# Substitutions in a nanobody designed against the toxin RelE

The target is the addiction module toxin RelE from an Alphaproteobacteria bacterium: MFTVVENPYFIKKASKILTDEQRIELIDFISVNYNRGDTISGSGGVKKLRFAHQTGKGKSGASRVIYLVLDQKGCVHLIDIFEKNTKENLSDADKNAMKKLTEILKK

The starting nanobody, numbered sequentially rather than by an antibody scheme: EVQLVESGGGLVQAGESLRLSCAASGSTSGLISWGWYRQPPGKQREGVAAILRKGDAFYAESVKGRFAISKANAKNTVYLQMNSLRPEDTAVYYCKVRDTKTAYWGQGTQVTVSS

The two are predicted to dock like this:
């Protein structure tokens, strides 16, 4: 089974945006839809995907989920999450940090 | 604790339909999601479809438009309607249900699609 793994940073970020029920809904959504995300250029293969939800703990009813699919290991790592409209663009520094993280997770 | 019983699998020819059922029993009041997963021969188990307590449904791209997930709340039963079956749909199909803490899995039902 493709296992959805929540990275510690993702858990902290998601706890401020989603209720526990919404977090489980996101995990199920990703487990079915992980191939639909857009690849972030310069990130080492990290994907982003919009997740529509009712307003939870945050201010908006949609989030951008940042994740990495490791086909050979059969898992999907949830890396980060942002509320809609709180971070419009990823900097080169953000992308480089993602690339370094992918090198660690691929090992 | 939740127990799951899947049924409806079998051998069919390409283009035919099957309907899978998964009846849940036990401590079902806390369940928030229901789903179908499959394990093709020699491959890892993969997500097929899921439906949430509020009725939202999600589908893998490979089955979108052919499969439909639904649930009957009064019967604690989730269904997977599989239309226009293809040989690549051959797999053991597993029902999964969960609350915020625990995922519960059925024992699986074989679906075989011959060409």
């Amino acid at each position: 089974m493709f296992t959805v793994v929540e990275n510690p940073y993702f858990i902290k970020k998601a706890s401020k945006i989603l209720t526990d029920e919404q977090r489980i809904e996101l995990i199920d959504f990703i487990s079915v839809n992980y191939n639909r995300g857009d690849t972030i250029s310069g990130s080492g293969g990290v994907k982003k995907l919009r997740f529509a939800h009712q307003t939870g703990k945050g201010k908006s009813g949609a989030s951008r989920v940042i994740y990495l699919v490791l086909d050979q290991k059969g898992c999907v790592h949830l890396i980060d999450i942002f509320e809609k409209n709180t971070k419009e663009n990823l900097s080169d520094a953000d992308k480089n940090a993602m690339k370094k993280l992918t090198e660690i997770l691929k090992k | 604790e939740v127990q799951l019983v899947e049924s409806g699998g079998g051998l069919v020819q390409a283009g035919e339909s099957l309907r899978l059922s998964c009846a849940a029993s036990g401590s079902t009041s806390g369940l928030i999601s229901w789903g179908w997963y499959r394990q093709p021969p020699g491959k890892q188990r993969e997500g097929v479809a899921a439906i949430l307590r509020k009725g939202d449904a999600f589908y893998a791209e490979s089955v979108k438009g052919r499969f439909a997930i639904s649930k009957a709340n009064a019967k604690n039963t989730v269904y997977l309607q599989m239309n226009s079956l293809r040989p690549e749909d051959t797999a053991v199909y597993y029902c999964k249900v969960r609350d915020t803490k625990t995922a519960y899995w059925g024992q699986g039902t074989q679906v075989t699609v011959s060409s």

All structures and changes in binding described here come from computation, not experiment.

## Step 1: F58->Q

F58->Q, in CDR2, is predicted to be severely damaging. In the parent (the best design so far), F58 rests against the target's F29 and V32. The glutamine variant cannot be docked with confidence, probably because a polar amide covers this hydrophobic patch poorly. F58 stays.

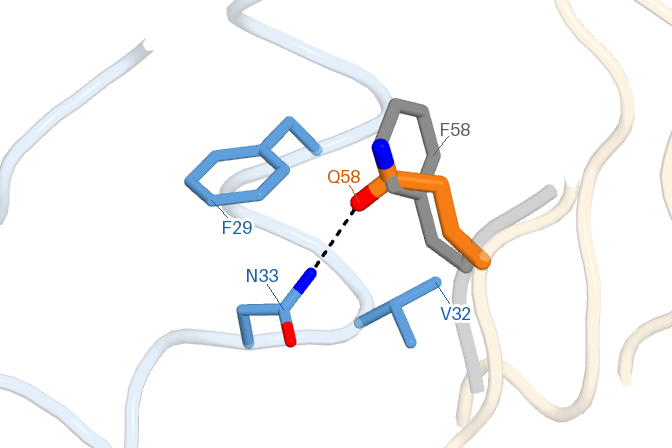
F58->Q near the target's F29, V32 and N33, with the old side chain gray, the new one orange and target residues blue. In every panel, a dashed line is a polar contact in that particular model; the text counts only contacts that most of the models share.

## Step 2: S33->Y and L52->R

Together, S33->Y in CDR1 and L52->R in CDR2 are predicted to be very harmful. The parent's S33 hydrogen-bonds to the target's D28, and L52 lies against the target's E25. The variant has no reliable placement, leaving it unclear which larger side chain is responsible. Both are dropped.

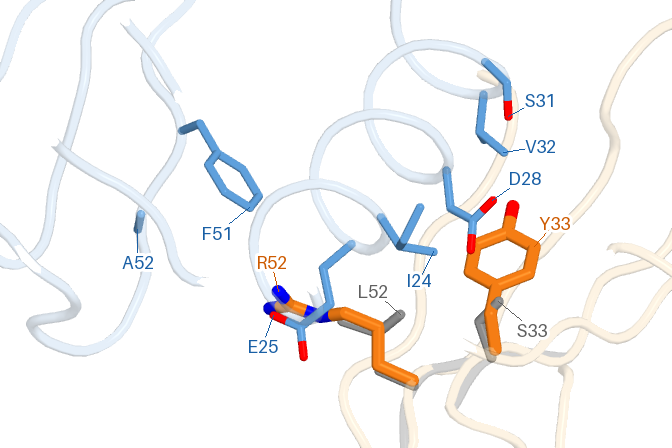
S33->Y and L52->R, overlaid on the parent's pose, near the target's E25 and D28.

## Step 3: R53->S and K96->R

Combining R53->S in CDR2 with K96->R in CDR3 is predicted to be damaging, and the parent stands. R53 and K96 form salt bridges with the target's E21 and D28, respectively. Serine gives up the charge, while arginine keeps it in a different shape. Either could matter, as the new pose is uncertain.

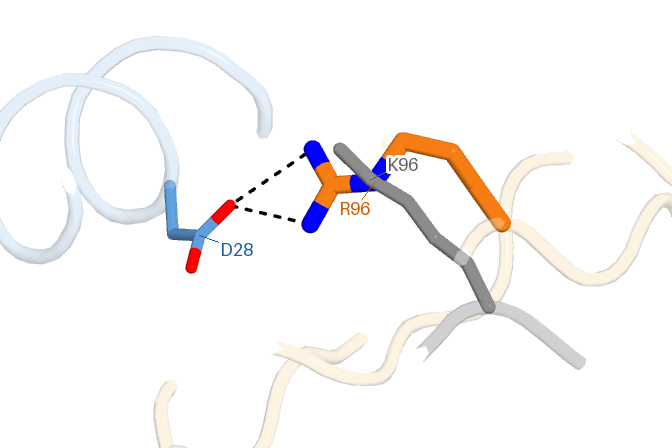
K96->R beside the target's D28.

## Step 4: L52->Q and R53->P

The pair L52->Q and R53->P is predicted to be harmful and is discarded. No dependable complex emerges. Glutamine changes the surface offered to the target's E25, while proline restricts the CDR2 backbone and cannot form a salt bridge with the target's E21.

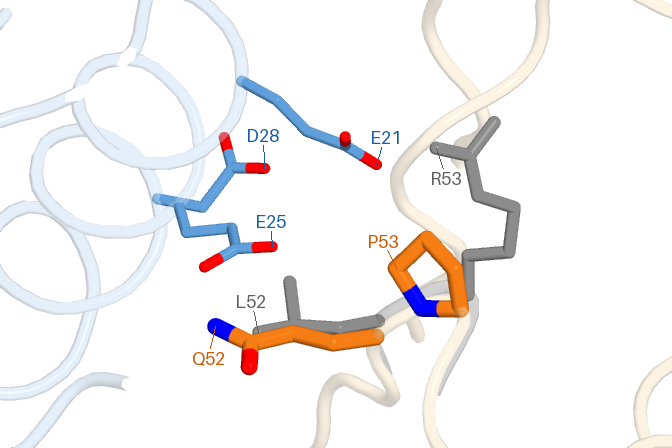
L52->Q and R53->P with the target's E21, E25 and D28.

## Step 5: S33->H and L52->Y

S33->H with L52->Y is predicted to be highly damaging, so the parent is kept. Rings replace the side chains that meet the target's D28 and E25. Crowding is plausible, but the model is too uncertain to show it.

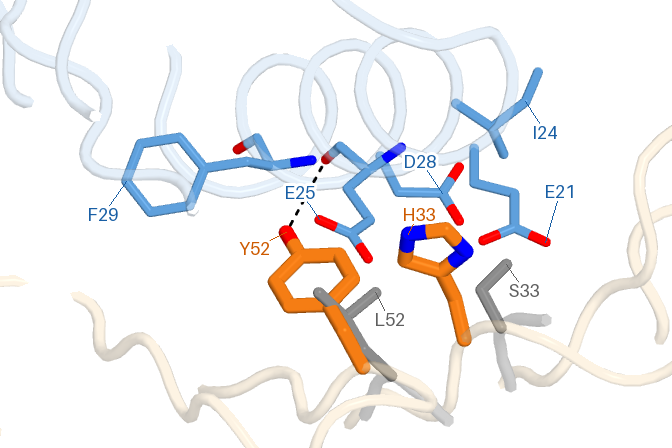
S33->H and L52->Y near the target's I24, E25, D28 and F29.

## Step 6: R53->H and D99->N

Making R53->H alongside D99->N in CDR3 is predicted to be harmful, and neither is retained. D99 only grazes the target's I24, whereas R53 pairs with the target's E21. Histidine, shorter and mostly neutral, is a likely culprit, although it is not tested alone and the pose is unresolved.

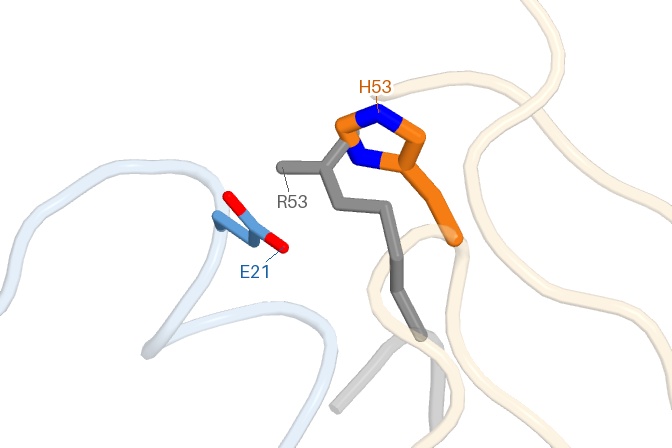
R53->H beside the target's E21.

## Step 7: R98->S and T102->G

In CDR3, R98->S with T102->G is predicted to be advantageous, giving a new parent. R98 leans on the target's I24, while the small serine just brushes I24 and D28. Position 102 has no persistent target contact before or after. In the framework, Y37 gains packing against the target's S31, and Q44 against its G74. Removing the long arginine may let the nanobody settle differently, but the credit belongs to the pair.

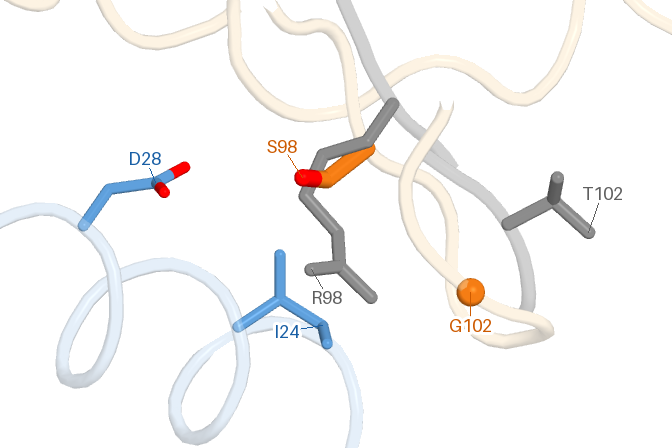
R98->S and T102->G, with the target's I24 and D28.

## Step 8: D99->T

On its own, D99->T is predicted to be helpful and is carried forward. Both side chains merely skim the target's I24. However, the neighboring S98 now hydrogen-bonds to the target's D28, while Q44 leaves the target's G74. The gain may reflect that new bond, or the removal of a negative charge near an acidic helix.

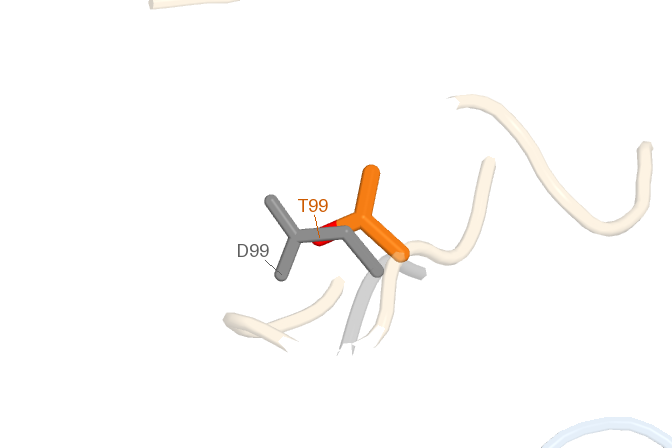
D99->T, with no target residue close enough to draw.

## Step 9: Y59->F and T100->N

Y59->F in CDR2 plus T100->N in CDR3 is predicted to be tolerated, with no clear gain, so the parent remains. Either ring at 59 lightly touches the target's V32 and N33. T100 sits against the target's D20, whereas asparagine only grazes its I24. In the framework, Q44 gains a hydrogen bond to the backbone of the target's M1, and Y37 loses one to its S31, changes that may offset each other.

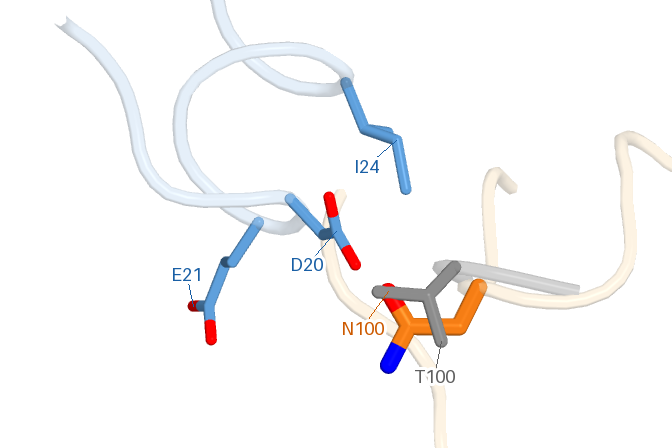
T100->N near the target's D20, E21 and I24.

## Step 10: T100->K

T100->K is predicted to be harmless but no improvement, and it is not adopted here. The contact moves from the target's D20 to its I24. Despite the acidic surroundings, lysine forms no salt bridge, so it seems to trade one modest contact for another.

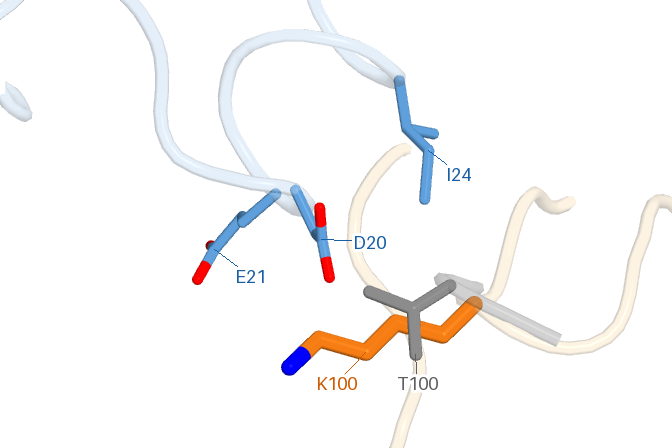
T100->K alongside the target's D20, E21 and I24.

## Step 11: S33->I

The single substitution S33->I is predicted to be strongly damaging and is set aside. Isoleucine lacks the hydroxyl that bonds to the target's D28, and the variant finds no trustworthy pose. In this parent, apparently, nothing compensates for replacing the small polar group with a branched hydrocarbon.

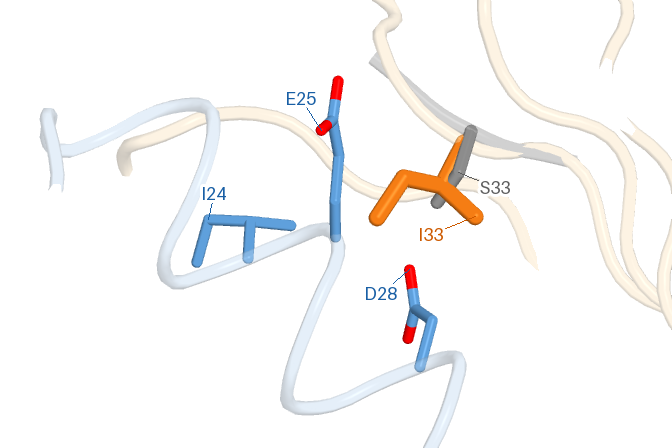
S33->I, superimposed on the parent's pose, near the target's I24, E25 and D28.

## Step 12: I32->F and L52->R

Pairing I32->F in CDR1 with L52->R is predicted to be very harmful, leaving the parent in place. Phenylalanine keeps isoleucine's contacts with the target's E21 and I24 and also reaches its E25, to which R52 adds a salt bridge. Q44 meets the target's F2, while Y37 loses its hydrogen bond to the target's S31. These mostly attractive changes do not explain so large a setback.

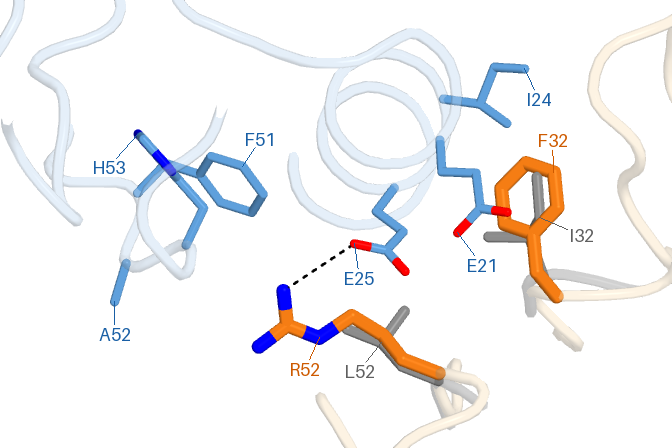
I32->F and L52->R with the target's E21, I24 and E25.

## Step 13: S33->K and L52->K

S33->K together with L52->K is predicted to be severely damaging, and both are rejected. Lysines might seem to suit the target's D28 and E25, which S33 and L52 contact, yet no credible complex results. Opposite charge alone is evidently not enough.

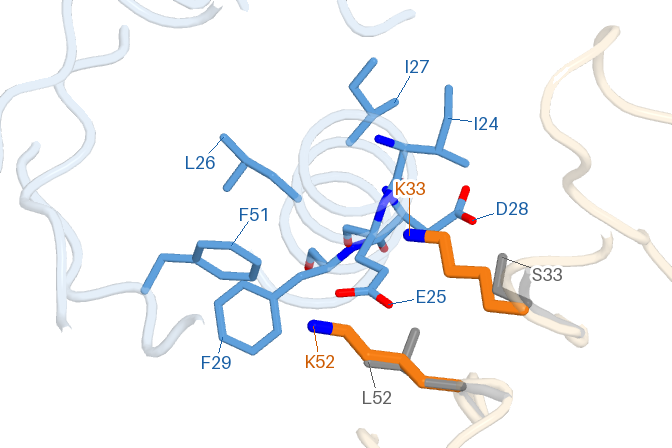
S33->K and L52->K, placed on the parent's pose, near the target's E25 and D28.

## Step 14: W34->T and T100->K

W34->T in CDR1 combined with T100->K is predicted to be advantageous, and this variant becomes the parent. K100 again exchanges the target's D20 for its I24, and Q44 gains contact with the target's F2. Since T100->K alone changes little in the same parent (step 10), W34->T appears to matter, by itself or with the lysine. Neither residue at 34 touches the target consistently, so the effect is probably indirect, perhaps through the shape of CDR1.

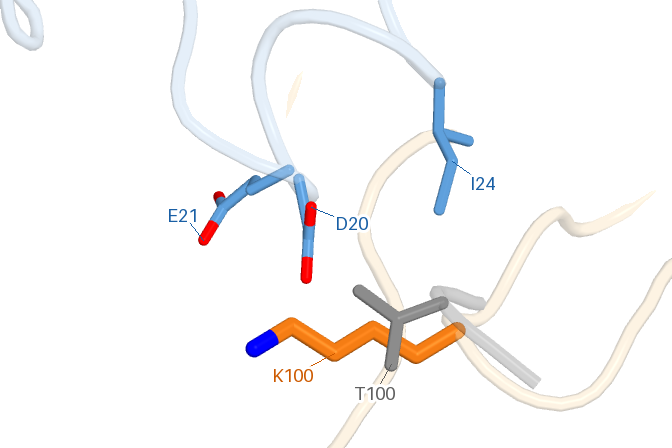
T100->K next to the target's D20, E21 and I24.

## Step 15: L52->I and F58->Y

The conservative pair L52->I and F58->Y is predicted to be harmful and goes no further. I52 still meets the target's E25, but Y58 retains only F29 from the target's D28, F29 and V32 that F58 covers. R53 trades its salt bridge with the target's E21 for packing against E25, and K100 leaves the target's I24. In the framework, Y37 moves its packing from the target's M1 to S31, and R45 gains a backbone hydrogen bond with the target's F2. The CDR losses seem to outweigh the gains.

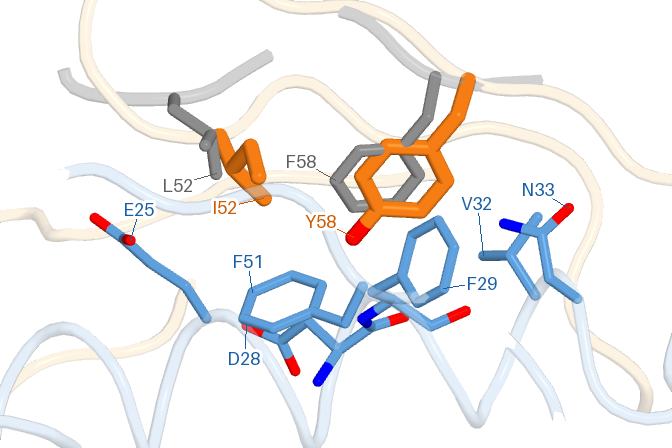
L52->I and F58->Y with the target's E25, D28, F29 and V32.

## Step 16: L52->F and S98->P

Introducing L52->F and S98->P is predicted to be highly damaging, so neither is kept. Proline cannot make serine's hydrogen bond to the target's D28, and phenylalanine adds bulk beside the target's E25. With the pose in doubt, the two effects cannot be separated.

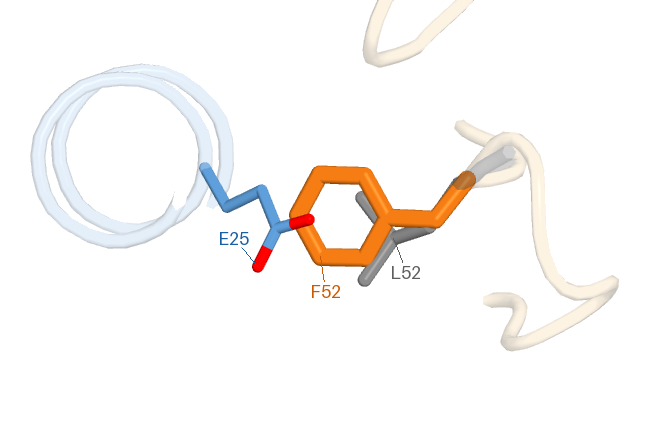
L52->F, overlaid on the parent's pose, beside the target's E25.

## Step 17: S33->I and L52->K

S33->I with L52->K is predicted to be helpful and yields the next parent. I33 lies against the target's D28 instead of hydrogen-bonding to it. K52 keeps leucine's contact with the target's E25, adds a salt bridge to it, and hydrogen-bonds to the backbone of the target's A52. These gains apparently outweigh the loss of Y37's bond to the target's S31 and of K100's contact with its I24.

Each substitution also appears in a variant that fares badly (steps 11 and 13). They may depend on each other, or on W34->T and T100->K, which those earlier variants lack.

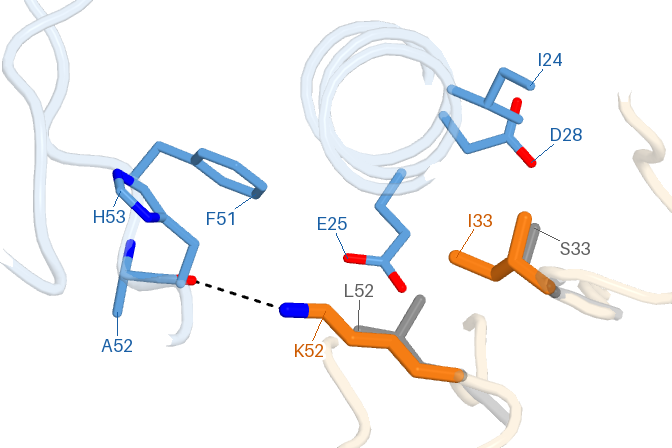
S33->I and L52->K with the target's E25, D28 and A52.

## Step 18: Y59->R and S98->L

Y59->R plus S98->L is predicted to be very harmful, and the parent holds. Y59 has only glancing contact with the target's V32, N33 and R36, but arginine there could be repelled by R36. Leucine removes the hydroxyl that S98 offers the target's D28. Both explanations are tentative, as the variant cannot be placed reliably.

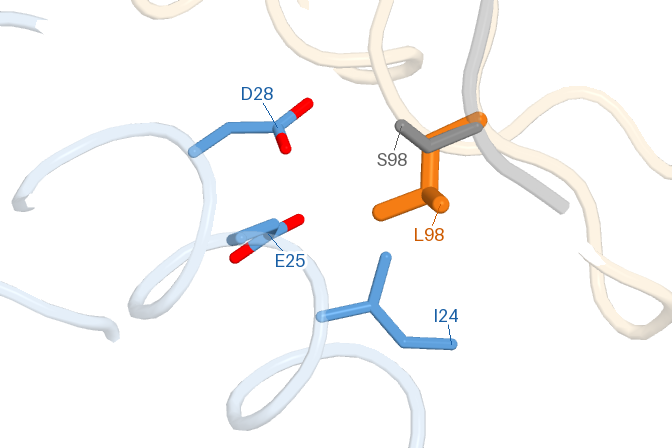
S98->L, superimposed on the parent's pose, near the target's I24, E25 and D28.

## Step 19: K52->Y and R53->K

Finally, K52->Y with R53->K is predicted to be severely damaging and is not adopted. Tyrosine cannot reproduce K52's salt bridge with the target's E25, and a lysine at 53 may reach the target's E21 less well than arginine. No convincing pose is available to check either idea.

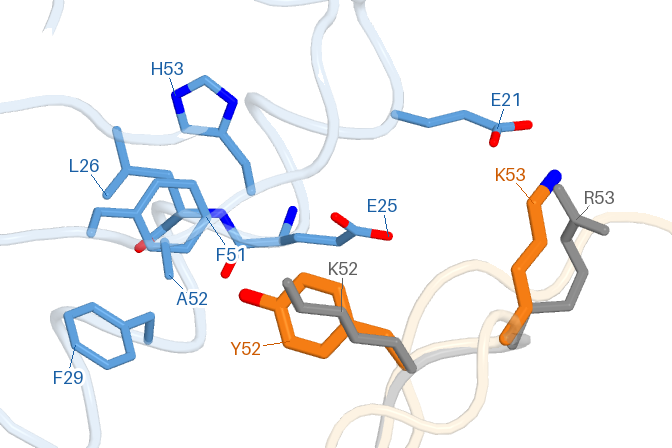
K52->Y and R53->K, placed on the parent's pose, near the target's E21, E25 and A52.

## The final design

The best design comes from step 17: EVQLVESGGGLVQAGESLRLSCAASGSTSGLIITGWYRQPPGKQREGVAAIKRKGDAFYAESVKGRFAISKANAKNTVYLQMNSLRPEDTAVYYCKVSTKKGAYWGQGTQVTVSS

It carries S33->I, W34->T, L52->K, R98->S, D99->T, T100->K and T102->G. Its interface is modelled with confidence, and it is predicted to bind far better than the starting nanobody.

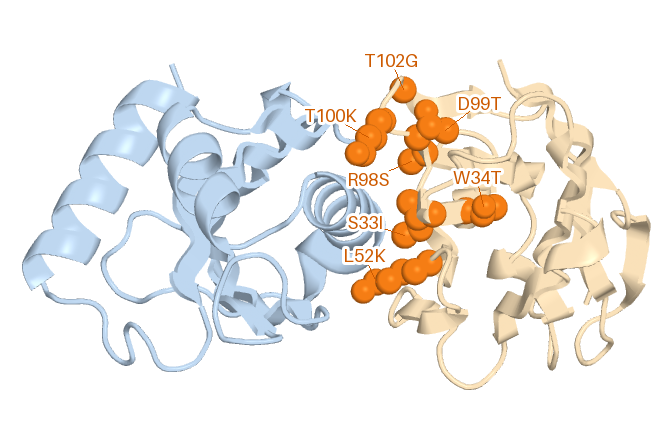
The final complex, with the target pale blue, the binder pale orange and side chains that differ from the start as orange spheres.

## What this target wants from a binder

The predictions favor well-placed positive and polar groups along the target's acidic helix. The binder's R53 pairs with E21, K52 with E25 and K96 with D28, while a small hydrogen-bond donor at 98 also engages D28. Around these, the binder's I32 covers the target's E21, I24 and E25, and a phenylalanine at 58 covers its F29 and V32. Isoleucine at 33 is favored only in the setting of K52, T34 and K100. In CDR3, a neutral threonine at 99 does better than aspartate, and position 100 is permissive.

The final model also has the binder's Y37, Q44 and W105 meeting the target's N-terminus, its E61 pairing with the target's R36, and its K54 hydrogen-bonding to the target's Q54, although no step substitutes these positions.

The predictions argue against glutamine at 58 and against adding positive charge without regard to fit. They also disfavor every variant that replaces R53, puts an aromatic ring at 33 or 52, or exchanges S98 for proline or leucine, though each of those changes comes with a second substitution that may share the blame.